A lone phenylalanine sits among the leucines and alanines of a largely helical site on the target, a PucR C-terminal helix-turn-helix domain-containing protein from Microbispora.

Target sequence: MDGWHVAVSCATPAAARPRAADPVLREARGTAAALPGALRLTDTGLTDTGLTDTGGGTAELSAPPLVTRWQDGVLVLLTADERMTLGAGLPYSPRAQRMSAQWTSVMGVGVGTCQAGPDGLRRTASQARAAAARATAGEVVRFDRLGVHALLAELSGSESALVAARDMLAPLERLGALSAHAVPTLKAYLDSWGSRTRAAELLSLHPNAVAHRIRRIAEALDADLSDPQTRFALQLACHVVLDHDCLPGTTTPISSS

The starting design is a 90-residue minibinder: PSEDWSPRDRWGWNILLIVEQLLESAVRRMRRIAESAPGEEGRASRREIRAKLRSVRRTIRGYFDVDEIENPEIKAFVKDLLRRLREVLR

In silico complex, binder last:
Amino acid sequence: MDGWHVAVSCATPAAARPRAADPVLREARGTAAALPGALRLTDTGLTDTGLTDTGGGTAELSAPPLVTRWQDGVLVLLTADERMTLGAGLPYSPRAQRMSAQWTSVMGVGVGTCQAGPDGLRRTASQARAAAARATAGEVVRFDRLGVHALLAELSGSESALVAARDMLAPLERLGALSAHAVPTLKAYLDSWGSRTRAAELLSLHPNAVAHRIRRIAEALDADLSDPQTRFALQLACHVVLDHDCLPGTTTPISSS
Amino acid sequence: PSEDWSPRDRWGWNILLIVEQLLESAVRRMRRIAESAPGEEGRASRREIRAKLRSVRRTIRGYFDVDEIENPEIKAFVKDLLRRLREVLR
Repeated sequence: MDGWHVAVSCATPAAARPRAADPVLREARGTAAALPGALRLTDTGLTDTGLTDTGGGTAELSAPPLVTRWQDGVLVLLTADERMTLGAGLPYSPRAQRMSAQWTSVMGVGVGTCQAGPDGLRRTASQARAAAARATAGEVVRFDRLGVHALLAELSGSESALVAARDMLAPLERLGALSAHAVPTLKAYLDSWGSRTRAAELLSLHPNAVAHRIRRIAEALDADLSDPQTRFALQLACHVVLDHDCLPGTTTPISSS
Repeated sequence: PSEDWSPRDRWGWNILLIVEQLLESAVRRMRRIAESAPGEEGRASRREIRAKLRSVRRTIRGYFDVDEIENPEIKAFVKDLLRRLREVLR
């Protein structure tokens, strides 16, 4: 997909995710056309601090906004032929605040930066989701205003980091039937601080199965998973690899690369 | 990155590549925050990033004993990253 993309991610609390006619999706569809104005998206080179009278106003989209369910939320994709600039000076505009208040079923809204091309679409979508995860009800969070949490999302967009992470994890490709599950199992284990019980809950497995997988993983990597520096390195590598595969409509296993 | 490096050296090199990208991302992020959010919220965000970089520095120092590194390319890379981290964290 050519063009310049800005993603908006709308999340709901897990306890409030009904099965029928998702109200978040309905609200997003009802407000999507107004989002460029509410977010003060403007044509190239314009900023919020001097752009209240930009003539034609908001950036012109090259297609109607795409609104779809994505993972545990709703994604709105805004695409233009030219780079769009997010408003500066405020975390979000008064229009975005008013629009967010109308989304009674939405816990929070995240906004990615403007990114070009197919890789850019993936990047802005990942950014928007990361920002939405930080938002509370009625809040609009911009990715370009986040601190430490944004680092992981930007790292996942780095080709150098991806190549290095894949090389570190390459021995897991030799685990036969386990290969497809190795990276997710390792990540769950490391995120759980080495707790087999907690990792098993995340993976919907018995703790003995997690223990067996982790032993094989550690042997394949020739790695001491109790060493804090090794755990840190592997957590970063797993994050980079798994987040890269987290595009809408793709489920390509990391071991295939 | 050459084919005759030991697995330990290749592992270390890949750690350093990932850390370099994290450092470059952190610098870009702090600059953008300083430009777009000069108030206390922006300062708090930059403090969080700096705290993460201190954790990264501790991890590099724990994993690599610079004086004992035999591979000169890895030794140079570690020294360069530690120098850049020191400059950013001043």

All structures and binding effects here are model predictions, and experiments might show something different.

On the binder's first helix, W11, N14 and I15 gather around the target's M168, while I18, L22 and A26 cover neighboring nonpolar surface. The second helix reaches the target's V148, Q229 and that phenylalanine, F232. Each step makes one substitution in the incumbent, the best design so far.

What happens with T59→N, on the binder's second helix?

Prediction: The calculation favors it, and it becomes the incumbent. Threonine touches the target's Q229 and F232, whereas asparagine keeps only F232. That loss hardly explains the gain, which may lie elsewhere: binder I18 now meets target A161, and binder R28 forms a salt bridge with target E154.

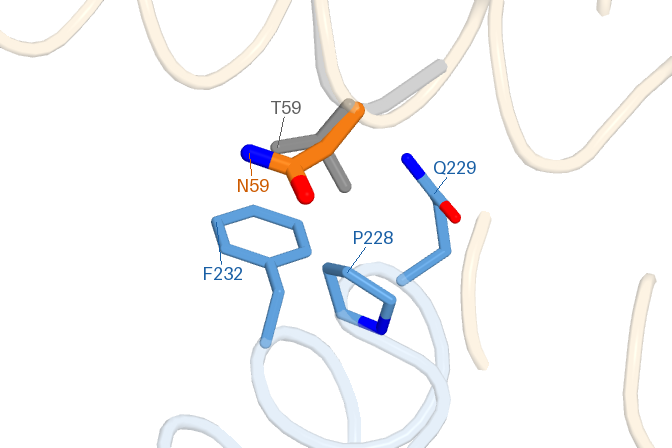
T59→N is shown with the old side chain in gray, the new one in orange, and target residues P228, Q229 and F232 in blue. Dashes in these pictures mark polar contacts in a single prediction; some don't hold up in repeat predictions, and the text doesn't count them.

How does I49→Q fare, earlier on the same helix?

Prediction: This is a far poorer predicted binder, so I49 stays. Isoleucine rests against the target's G147, while the glutamine variant cannot be placed reliably on the target. Glycine allows a close approach, and a polar amide may be costly to bury there.

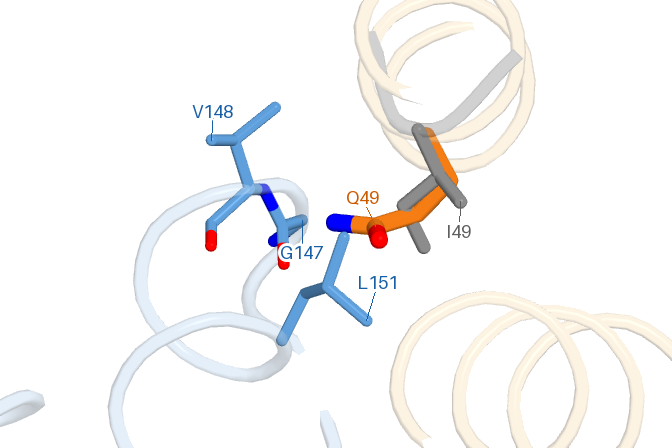
I49→Q is laid onto the incumbent's pose beside target G147, V148 and L151.

What about a smaller side chain there, I49→T?

Prediction: It is disfavored and dropped. Threonine branches like isoleucine but is shorter and more polar, and it makes no lasting contact with the target. Binder R29 takes up contact with target G147 and loses its salt bridge to E154.

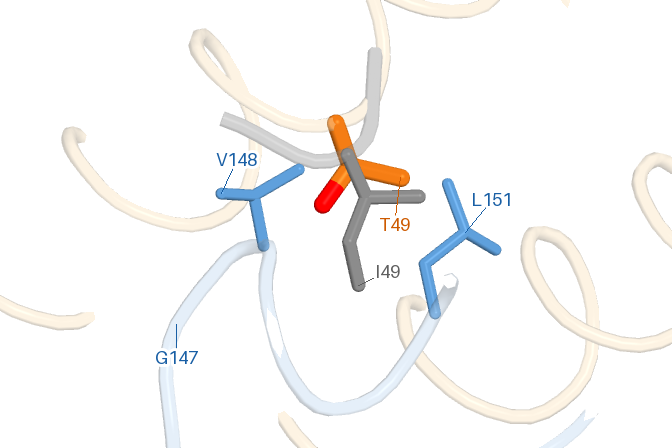
I49→T appears with target G147, V148 and L151.

What does a charge reversal next door, E48→R, do?

Prediction: The result is a poorer predicted binder, and the incumbent stands. Glutamate grazes the target's G147 and V148, arginine only V148, and binder I18 lets go of target A161. These small changes leave the cause unclear.

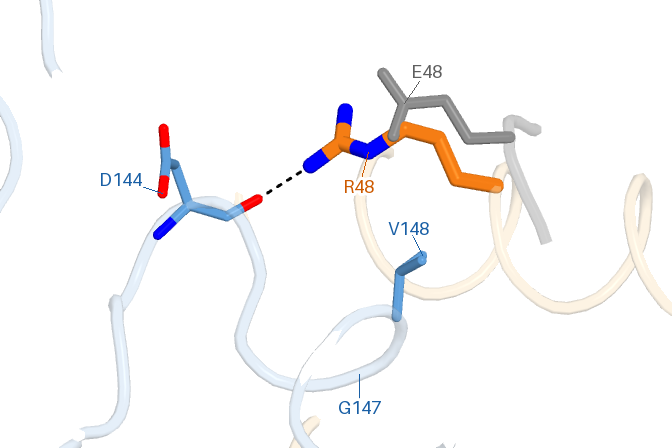
E48→R is drawn with target D144, G147 and V148.

On the first helix, what follows from S25→T?

Prediction: It gives a better predicted binder and is carried forward alongside N59. Serine hydrogen-bonds to the target's E154, whereas threonine nestles against both L151 and E154, so its extra methyl group plausibly suits the edge of this nonpolar patch. Binder R29 also gains a hydrogen bond to the backbone of target L146, and binder S36 and A37 reach target R145. In exchange, binder L22 leaves L151 and R28 loses its salt bridge.

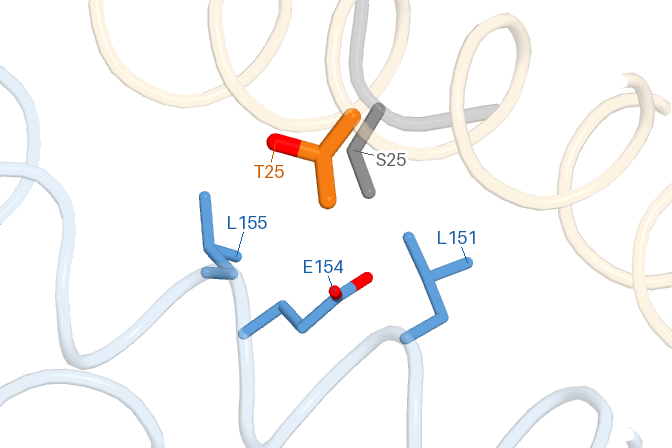
S25→T is seen beside target L151, E154 and L155.

Back on the second helix, how is I49→M received?

Prediction: The calculation strongly disfavors it, and isoleucine remains. The incumbent has a defined contact with target G147, but this variant yields no trustworthy binding arrangement. Methionine is nonpolar too, which suggests that isoleucine's compact, branched shape matters as well as its hydrophobicity.

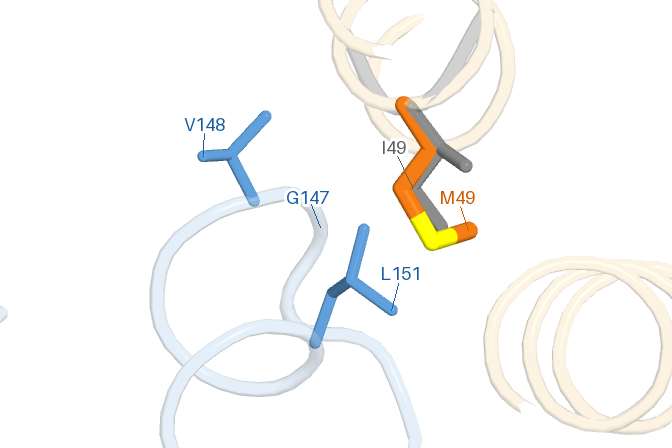
I49→M is overlaid on the incumbent's pose near target G147, V148 and L151.

What comes of Q21→D, in the first helix?

Prediction: Modelled binding is much poorer, so Q21 is retained. Glutamine hydrogen-bonds to the target's S158 and S160. Aspartate still touches S158 and A161 but makes neither bond, probably because it is shorter and lacks the amide's donor group. Binder S36 and A37 also release target R145, although L22 regains target L151.

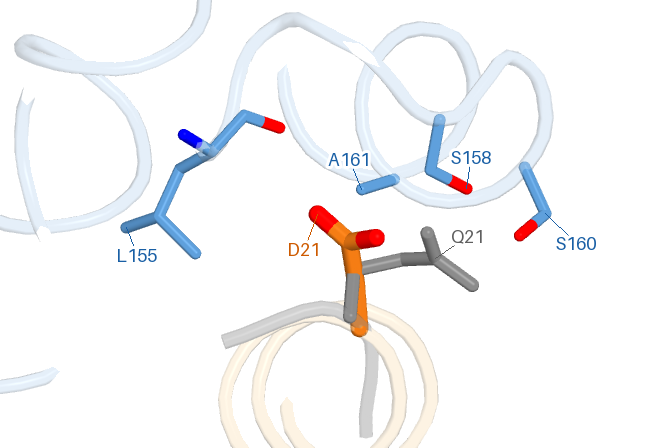
Q21→D is shown among target L155, S158, S160 and A161.

Where does N59→A leave the design?

Prediction: It is disfavored, and asparagine stays. Both residues lie against the target's F232, and binder L22 even recovers target L151, so the contacts do not explain why asparagine outranks both alanine and threonine.

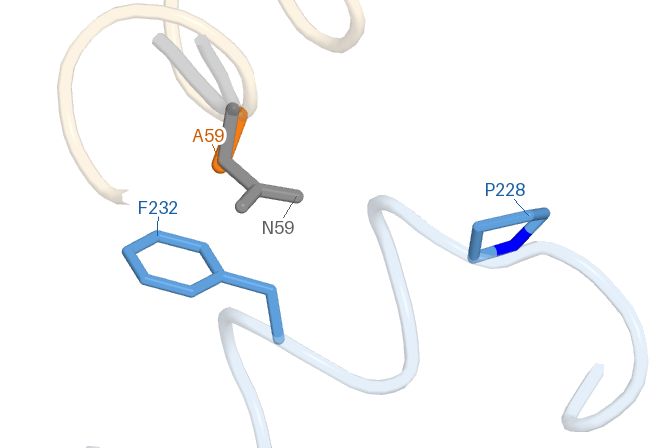
N59→A appears next to target P228 and F232.

How does the calculation treat K52→Y, on the second helix?

Prediction: Tyrosine is favored and joins T25 and N59 in the incumbent. Lysine only brushes the target's V148, while tyrosine settles against V148, L151 and L152. A broad aromatic ring likely covers these nonpolar side chains better than a flexible, charged chain can. Binder L22 also returns to target L151, while the backbone of binder S36 loses its hydrogen bond to target R145.

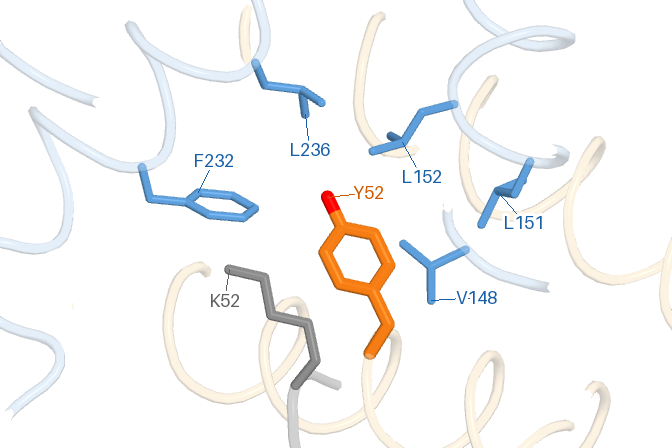
K52→Y is drawn with target V148, L151, L152, F232 and L236.

What is the effect of V19→L, on the first helix?

Prediction: Computed binding is about level, and valine is kept. Valine has no consistent target contact, and the longer leucine just skims the target's F232 and L236. New contacts elsewhere, including binder N59 with target Q229, bring no clear advantage.

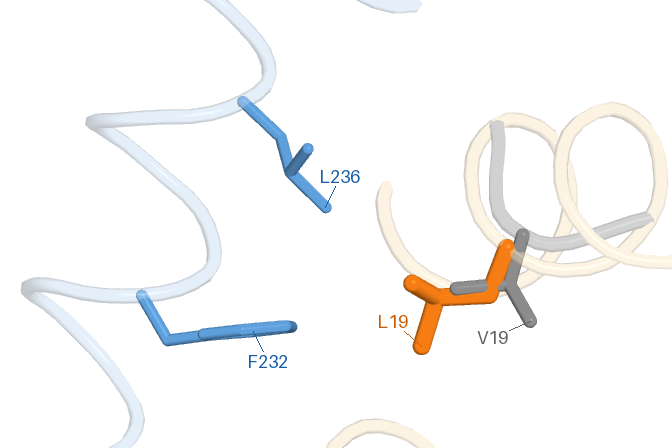
V19→L is seen with target F232 and L236.

Farther along that helix, what does S36→E bring?

Prediction: The calculation is essentially indifferent, so the incumbent holds. Serine has no stable partner on the target at this stage. Glutamate lands near the target's D144, where like charges could repel, but no net penalty is evident.

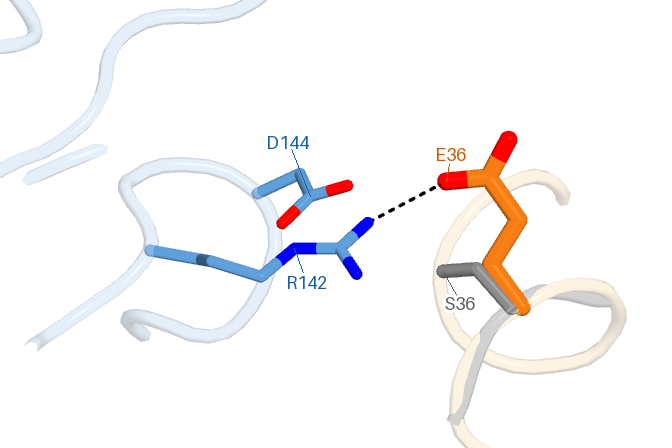
S36→E is shown near target R142 and D144, with the incumbent laid onto the new pose.

What if a charged side chain turns nonpolar, as in R29→L?

Prediction: The two are comparable predicted binders, and R29 stays. Arginine lies against the target's A150 and L151 and forms a salt bridge with E154. Leucine touches all three without the charge pairing, suggesting that nonpolar contact can do much of this position's work.

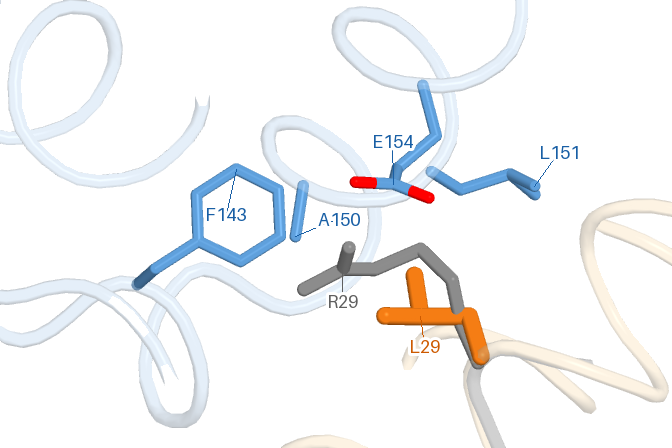
R29→L appears with target F143, A150, L151 and E154, the incumbent superimposed on the new pose.

And the opposite kind of substitution, V56→K?

Prediction: It is neither favored nor disfavored, and is not adopted. Lysine preserves valine's contact with target F232, perhaps through its hydrocarbon stem. Binder I15 gains F232, while binder Y52 loses target L151.

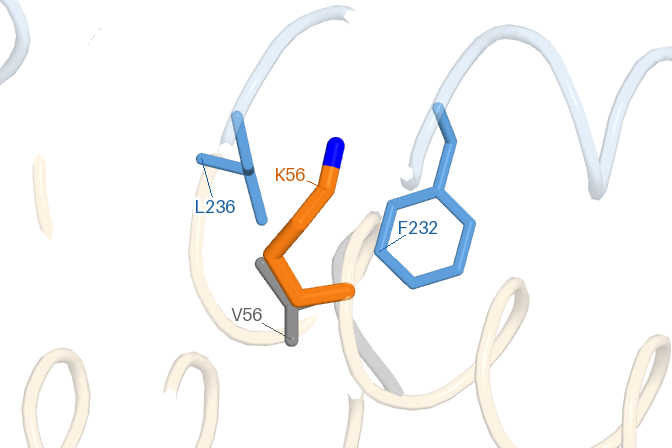
V56→K is drawn beside target F232 and L236, with the incumbent overlaid on the new pose.

How does R32→L, on the first helix, compare?

Prediction: Expected binding hardly moves, leaving the incumbent in place. Arginine's salt bridge to target E154 gives way to leucine resting on target D144. New hydrogen bonds from binder R29 and E48 to the target's backbone may offset the loss.

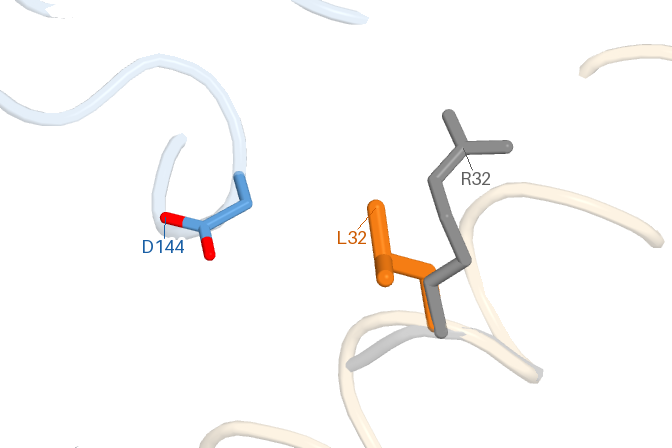
R32→L is shown by target D144, with the incumbent placed on the new pose.

The best design overall carries S25→T + K52→Y + T59→N and is a far better predicted binder than the start, with a confidently modelled interface.

Its sequence is: PSEDWSPRDRWGWNILLIVEQLLETAVRRMRRIAESAPGEEGRASRREIRAYLRSVRRNIRGYFDVDEIENPEIKAFVKDLLRRLREVLR

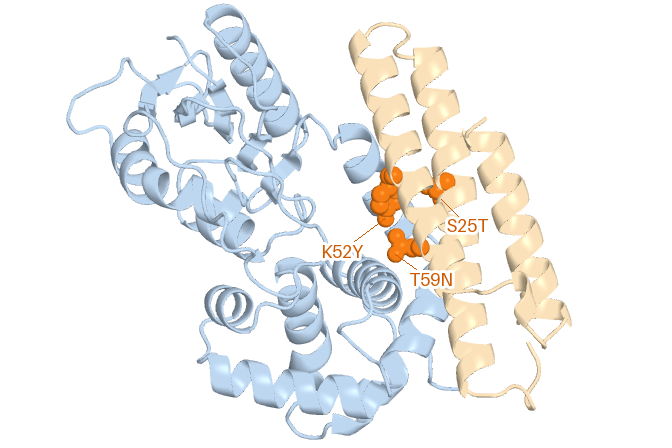
The whole final complex shows the target in pale blue, the binder in pale orange, and the side chains that differ from the start as orange spheres.

Against this target, the predictions favor a nonpolar face with polar partners at its edges. Binder W11, I15, L17, I18, L22 and A26 cover a surface that includes target M168, A164, L236, L155 and L151, while binder V56 and N59 meet F232. Of the side chains tried, the calculation prefers an aromatic tyrosine at 52 over target V148, L151 and L152, threonine at 25, branched and nonpolar isoleucine at 49, and asparagine at 59. The binder's amides supply hydrogen bonds, from N14 to target D167 and from Q21 to target S158 and S160.

Binder positions 19, 29, 32, 36 and 56 each tolerate the one alternative tried, so either arginine's salt bridge to target E154 appears individually replaceable. The choices predicted to weaken binding are glutamine or methionine at 49 and aspartate at 21 and, less severely, threonine at 49, arginine at 48 and alanine at 59.